The target is a bacterial toxin of the BrnT family, with this sequence: MEFEWDDDKAENNLRRHGVSFEEASTVWNDYFNIELIDHKHSVNERRFFMIGESEKHRCLVILFTDREKKVRIISARELTPRERREYEYGDYE

The site spans loop, strand and helix. It includes the target's aromatic loop residues Y31 and F32, the strand from I34 to I37, and a helical stretch bearing E83, E86, Y87, E88 and Y89.

The starting design is an 82-residue minibinder: MTKKEFRRLRFEKQLSVFEDALEKLEKGEPEEAFKREGGILFLEMTPPPFDMISVFDDPEEAKEYLKKRIEKTREALYILSQ

Modelled complex:
Amino acid sequence: MEFEWDDDKAENNLRRHGVSFEEASTVWNDYFNIELIDHKHSVNERRFFMIGESEKHRCLVILFTDREKKVRIISARELTPRERREYEYGDYE
Amino acid sequence: MTKKEFRRLRFEKQLSVFEDALEKLEKGEPEEAFKREGGILFLEMTPPPFDMISVFDDPEEAKEYLKKRIEKTREALYILSQ
């Protein structure tokens, strides 16, 4: 799997969320990752969320688009504690 | 329910939904599995945490996507069984 991103967006993401796009890309190696579409932002280009565990053992949510041969990472952040609980154990609310 | 048990249930449900949707697409009956709005096919996925919605404007793209997702889902279930 090949990845690409805007370097300025990667720098801003690391500053704002504490997540490098390099770390985010490692979520694609998680056998248990899940993928869903970003319905609100799929007007001109199909956008997706990936949810899974990074090599640093953090659960991340990653916004990306598919390019023909590459994945373009747009943003990434750690799941909140509530989101992580739902991801790991389901809805208990 | 344990984390492993929940993960298995989620992937089992995901597999069931994907396989049914692919079957309907292959029969030329997308409306039996998808909602259609504005020329776009929507496949809703449960359970949480994030309501999974797959969206396609091309049935052939949907078939290719579902085939890949089915294979990855089966792999995850195989690993969970080990």
């Amino acid at each position: 799997m090949e990845f690409e991103w805007d370097d300025d967006k990667a720098e801003n993401n690391l500053r704002r969320h504490g997540v490098s796009f390099e770390e985010a890309s490692t979520v694609w190696n998680d056998y248990f990752n899940i993928e869903l579409i970003d319905h609100k932002h799929s007007v001109n280009e199909r956008r997706f969320f990936m949810i899974g565990e990074s090599e640093k053992h953090r659960c991340l949510v990653i916004l990306f688009t598919d390019r023909e041969k590459k994945v373009r990472i747009i943003s990434a952040r750690e799941l909140t504690p509530r989101e992580r609980r739902e991801y790991e154990y389901g809805d208990y609310e | 329910m344990t984390k492993k048990e929940f993960r298995r249930l989620r992937f089992e449900k995901q597999l069931s939904v994907f396989e049914d949707a692919l079957e309907k697409l292959e029969k030329g009956e997308p409306e039996e599995a998808f909602k259609r709005e504005g020329g776009i096919l929507f496949l809703e996925m449960t359970p949480p945490p994030f309501d999974m919605i797959s969206v396609f404007d091309d049935p052939e793209e949907a078939k290719e996507y579902l085939k890949k997702r089915i294979e990855k889902t089966r792999e995850a279930l195989y690993i969970l069984s080990q």

Nothing here is measured, since the structures and the effects on binding all come from a model. Each trial modifies the running best, initially the starting design, and is compared with it. Edits carry forward only where stated.

Trial 1 makes R7K/F11Y, and the predicted effect is strongly negative. Beforehand, binder R7 and F11 in the first helix both rest against target F32, with F11 also reaching I34. The variant cannot be placed reliably, so neither the change of basic side chain nor the added hydroxyl can be singled out.

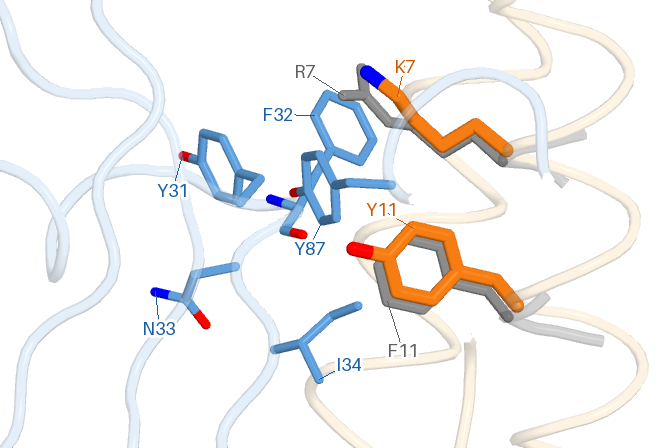
R7K/F11Y near target F32 and I34, with old side chains in gray, new ones in orange and target residues in blue. The close-ups each come from a single predicted structure, whose polar contacts are dashed; the description keeps to bonds found in a majority of the models.

Trial 2, F6E/F11G, is computed to be highly unfavorable. It removes binder F6, which lies against target E88, Y89 and G90, together with the F11 ring. The resulting pose is uncertain, but lost nonpolar surface and a new acid near target E88 are plausible costs.

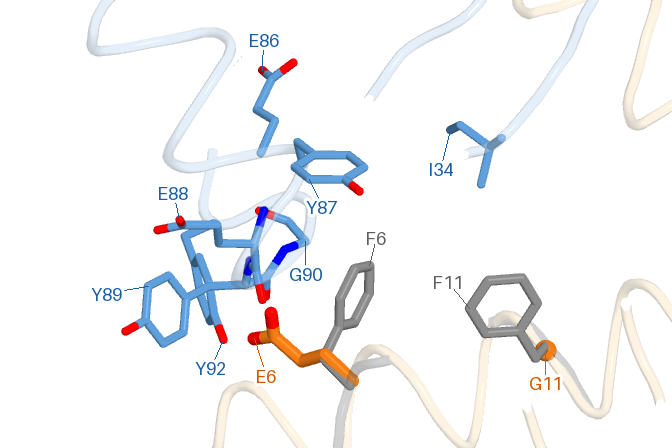
F6E/F11G laid onto the earlier pose, near target I34, E88, Y89 and G90.

In trial 3, Y65W, predicted binding is stronger. The binder's tyrosine in the second helix hydrogen-bonds to target E35. Tryptophan keeps that bond and also contacts target I37, probably because its larger ring offers both a donor and more nonpolar surface. Although binder F50 loses target L36, the variant becomes the running best.

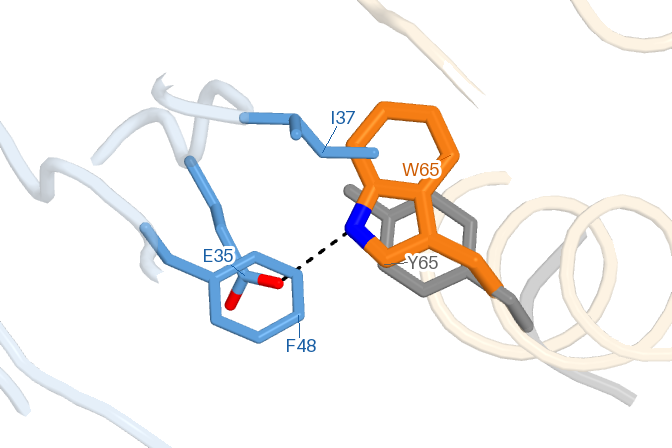
Y65W beside target E35, I37 and F48.

Trial 4 introduces F6L/R69Q, which is predicted to diminish binding. Of the target residues that binder F6 covers, leucine retains only Y89. In the second helix, neutral Q69 cannot replace the arginine's salt bridge to target E35 and only grazes it. The pose shifts, and binder P49 leaves target E86 and Y87. Either edit could be responsible.

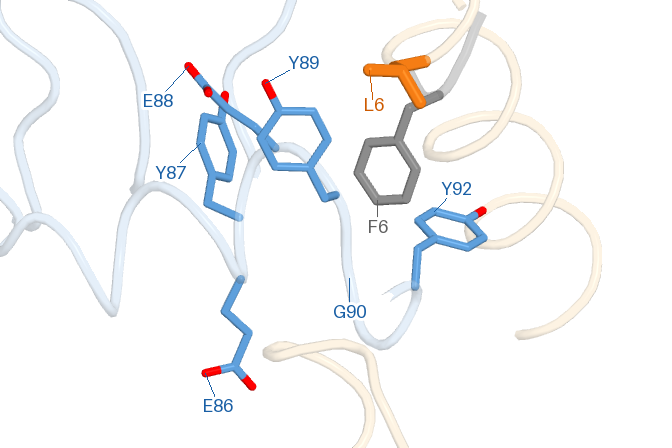
F6L beside target E88, Y89 and G90.

With F50E/V55R/L80V in trial 5, predicted binding is weaker. The binder's loop residue F50 sits against target I51, L79 and E83, whereas glutamate finds no stable partner, as might be expected on a nonpolar and acidic patch. At binder position 55, a backbone hydrogen bond to target R46 gives way to bonds with the backbone of H39 and S42. Binder V80 still meets target F32, but the overall pose moves.

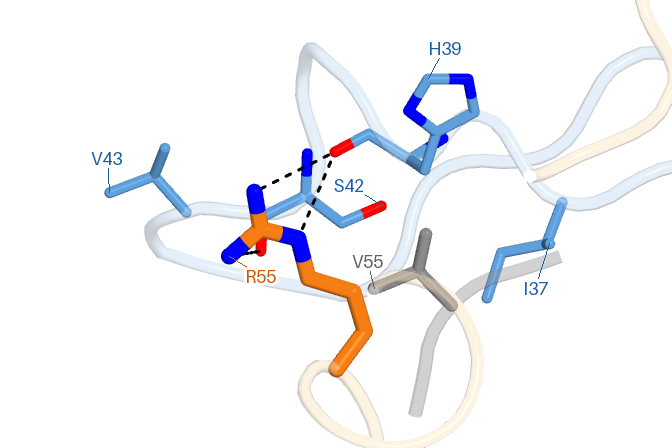
V55R near target I37, H39 and S42, with the old binder laid onto the new pose.

Trial 6, R10K/L80F, has a large negative predicted effect. Binder R10 lies along target Y87 and hydrogen-bonds to its backbone, while binder L80 touches target F32. No dependable pose emerges for the variant. Lysine may fail to reproduce the arginine's bond, or phenylalanine may crowd F32.

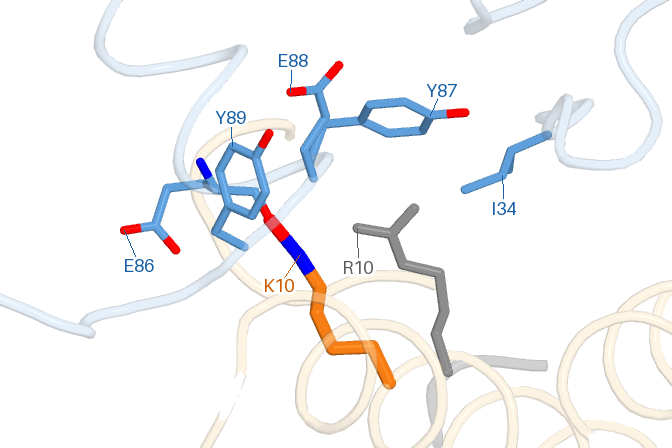
R10K near target I34, E86 and Y87.

Trial 7 is the single edit K3Y, predicted to diminish binding sharply. Binder K3 contacts target E88 and Y89 and forms a salt bridge with E88, although it is also near the like charge of target R84. Tyrosine cannot supply that bridge, which suggests the charge matters, but the variant's placement is too uncertain to show its contacts.

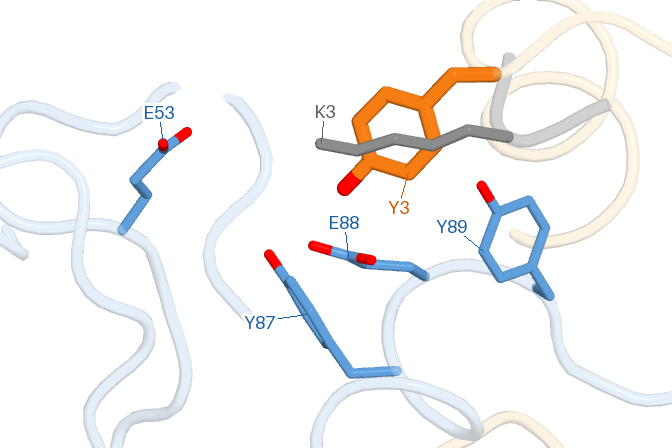
K3Y near target E53, E88 and Y89.

In trial 8, R7I is computed to be unfavorable. Both side chains lie against target F32, and binder F50 even regains target L36. The contacts do not explain this result.

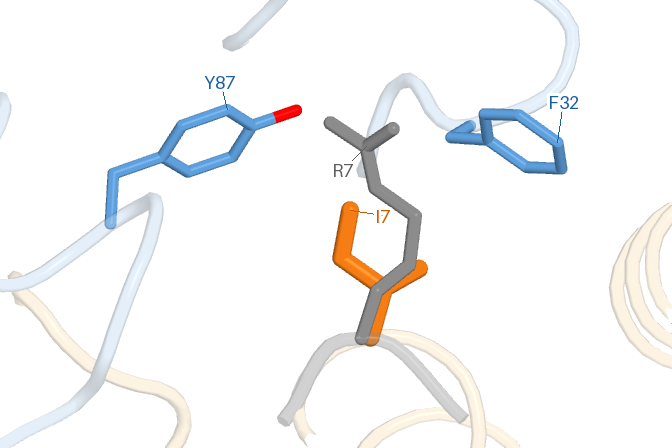
R7I beside target F32 and Y87.

Trial 9 combines F11M/F50Y, and the predicted effect is negative. Binder M11 only brushes target F32, where the ring covered both F32 and I34. Binder Y50 stays on target I51 and L79 and adds hydrogen bonds to R77 and E83. Those bonds may not offset the loss at position 11, though the two edits are not separated.

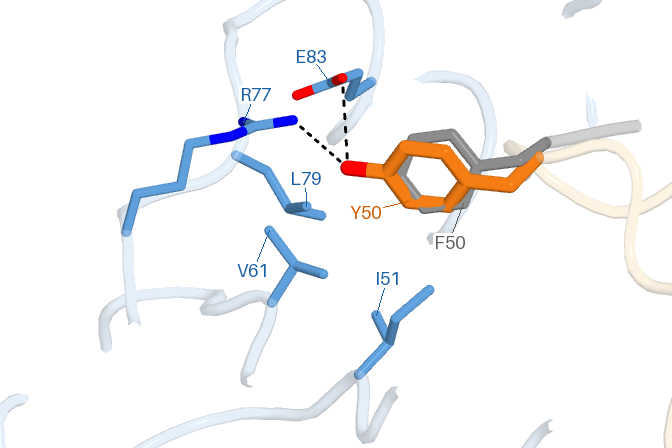
F50Y among target I51, R77, L79 and E83.

For R7M/F11Y/M52S in trial 10, predicted binding is much weaker. Binder M7 keeps the contact with target F32, and binder Y11 gains a hydrogen bond to that residue's backbone but loses target I34. In the binder's loop, M52 rests on target L36 and F49, whereas the short serine scarcely reaches the target. Reduced nonpolar packing is a likely cost.

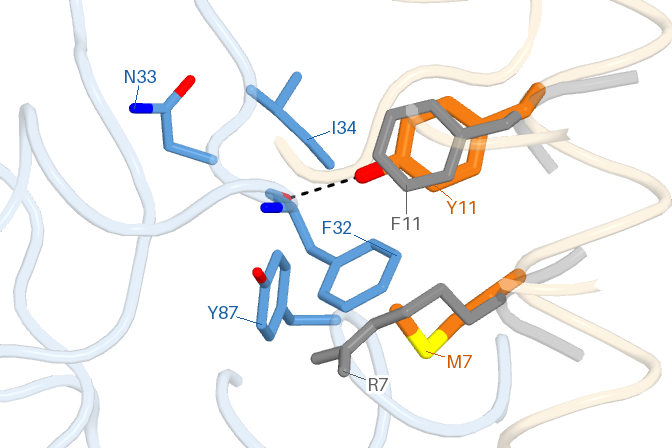
R7M/F11Y near target F32, N33 and I34.

Trial 11, T2I/F6S/F56E, is computed to be very unfavorable. Binder position 2 remains marginal to the interface. Binder S6 hydrogen-bonds to the backbone of target Y89 but gives up E88 and G90, and position 56 in the binder's strand trades target I37 for R46. The pose shifts, and the polar replacements appear not to compensate for the lost rings.

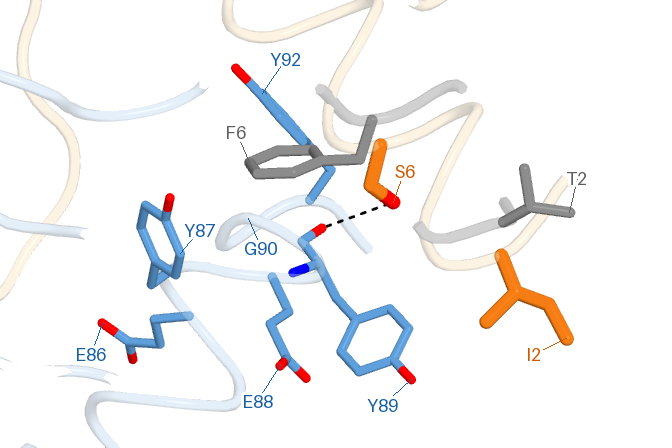
T2I/F6S near target E88, Y89 and G90.

Trial 12 makes K3E/F56Y, with a strongly negative predicted effect. Binder E3 still touches target E88 and Y89, but the salt bridge to E88 becomes a pairing of like charges. Binder Y56 preserves the contact with target I37. Charge reversal is therefore the likelier cause, in line with the result for K3Y alone.

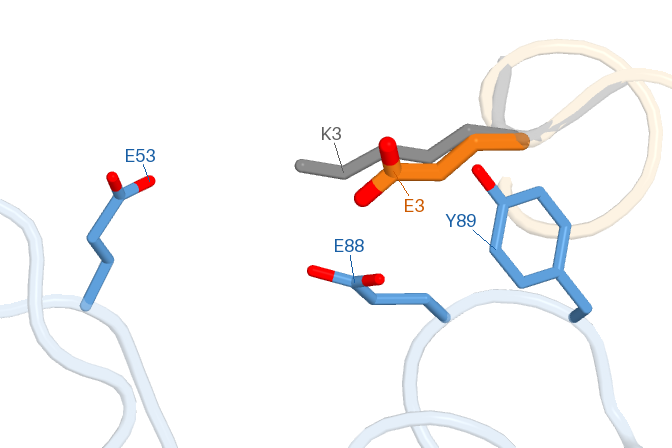
K3E near target E53, E88 and Y89.

In trial 13, A76F/I79L is predicted to diminish binding greatly. In the binder's second helix, A76 fits against target F32, and I79 against both Y31 and F32. The model gives no trustworthy arrangement for the variant. A ring may be too bulky where a methyl group sat, although the altered branching at position 79 could also contribute.

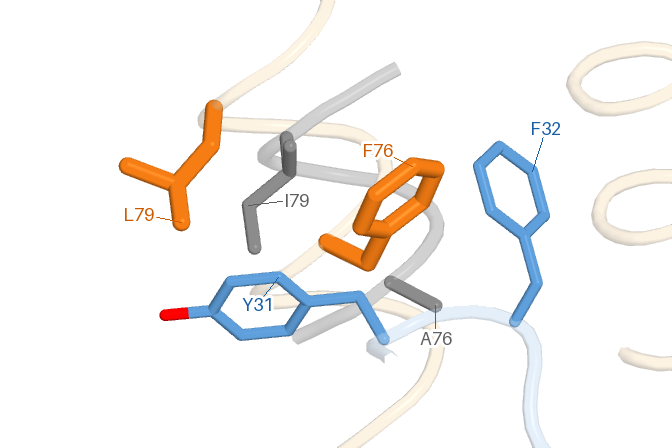
A76F/I79L beside target Y31 and F32.

Trial 14 makes E29K/I53V, and the predicted effect is positive. Binder loop position 29 has no lasting target contact with either charge, and strand position 53 only skims target I37 before and after. Binder P49 also loses target E86, so the contacts offer no clear reason for the gain. Both edits enter the running best.

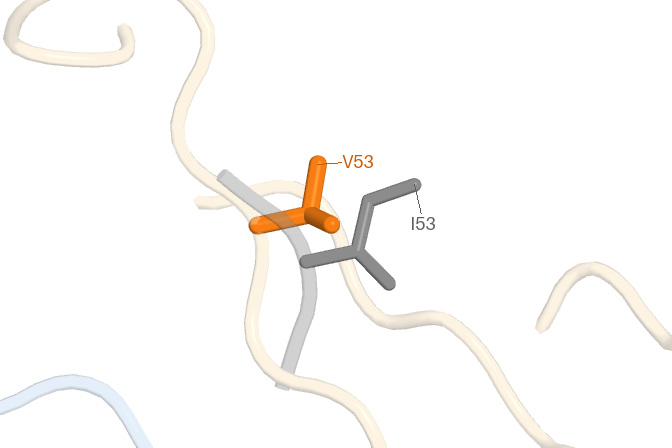
I53V, with no target residue close enough to be drawn.

Trial 15, Q14M/K29E/S54R, yields weaker predicted binding. Binder position 14 stays at the fringe of target I34, and position 29 reverts to glutamate, still without a partner. Binder S54 hardly engages the target, while R54 forms salt bridges with target E35 and D66 and leans on F48. However, the pose shifts, and binder R10, M45 and F50 lose packing against target Y87, L36 and L79, respectively. These losses may outweigh the new bridges.

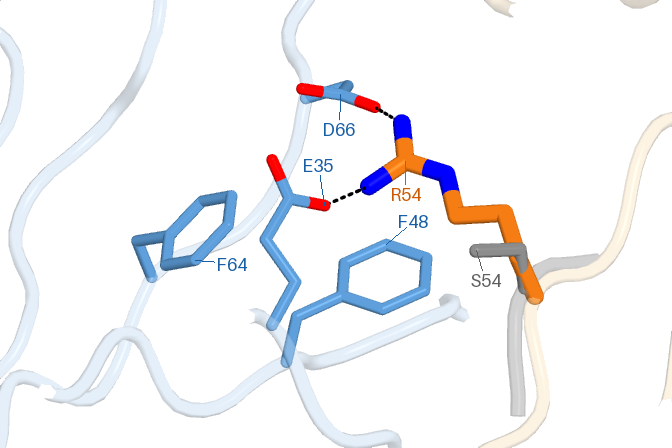
S54R near target E35, F48 and D66, with the old binder laid onto the new pose.

In trial 16, Q14M/P47G/K68R is predicted to boost binding. Binder M14 in the first helix now settles on target I34, a nonpolar partner that glutamine only grazed. Binder positions 47 and 68 make no steady target contact before or after, but binder P48 gains target E86, and P49 gains E83 and E86. Glycine may let that loop adjust. No edit can take sole credit, particularly as Q14M also appears in trial 15, and all three are kept.

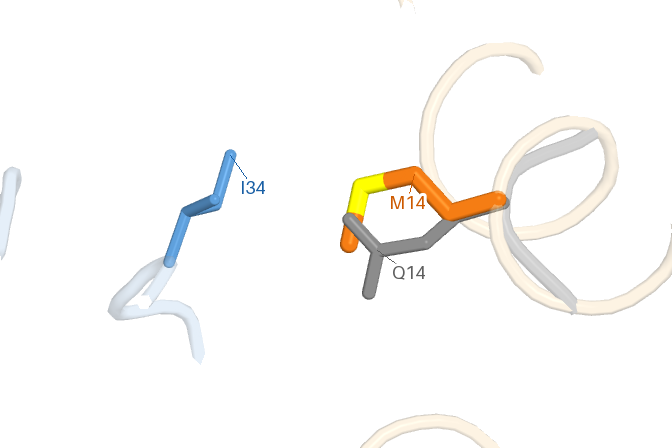
Q14M beside target I34.

The best design overall carries Q14M/E29K/P47G/I53V/Y65W/K68R. Its interface is modelled with confidence, and its predicted binding is much stronger than that of the starting design. Its sequence is: MTKKEFRRLRFEKMLSVFEDALEKLEKGKPEEAFKREGGILFLEMTGPPFDMVSVFDDPEEAKEWLKRRIEKTREALYILSQ

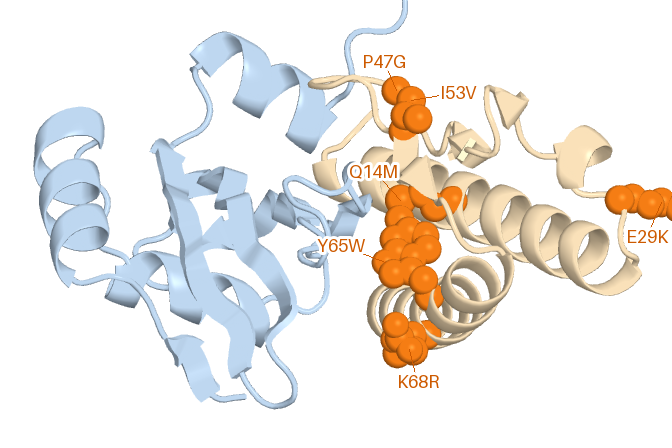
The final complex, with the target in pale blue, the binder in pale orange and side chains that differ from the start as orange spheres.

For this target, the predictions favor broad nonpolar packing supported by well-placed charges. Target F32 is surrounded by binder R7, F11, A76, I79 and L80, with methionine at binder position 14 covering nearby I34. Phenylalanines at binder positions 6 and 50 suit the target's E88 to G90 stretch and its I51 and L79 patch, respectively. Along the target strand, binder M45 and M52 cover L36, binder F56 covers I37, and binder S54 and V55 hydrogen-bond to the I37 backbone. Tryptophan at binder position 65, the only gain isolated to one edit, combines packing on target I37 with a bond to E35.

The favored polar contacts join binder K3 to target E88, binder R69 to target E35, binder D57 and E61 to target R46, and binder R10 to the backbone of target Y87. The predictions argue against removing or reversing the charge at binder position 3 and against isoleucine at position 7. Less certainly, because the edits come in groups, they also disfavor bulky rings at binder positions 76 and 80, replacing phenylalanine at 6, 11 or 50, and gaining hydrogen bonds or salt bridges at the expense of existing packing.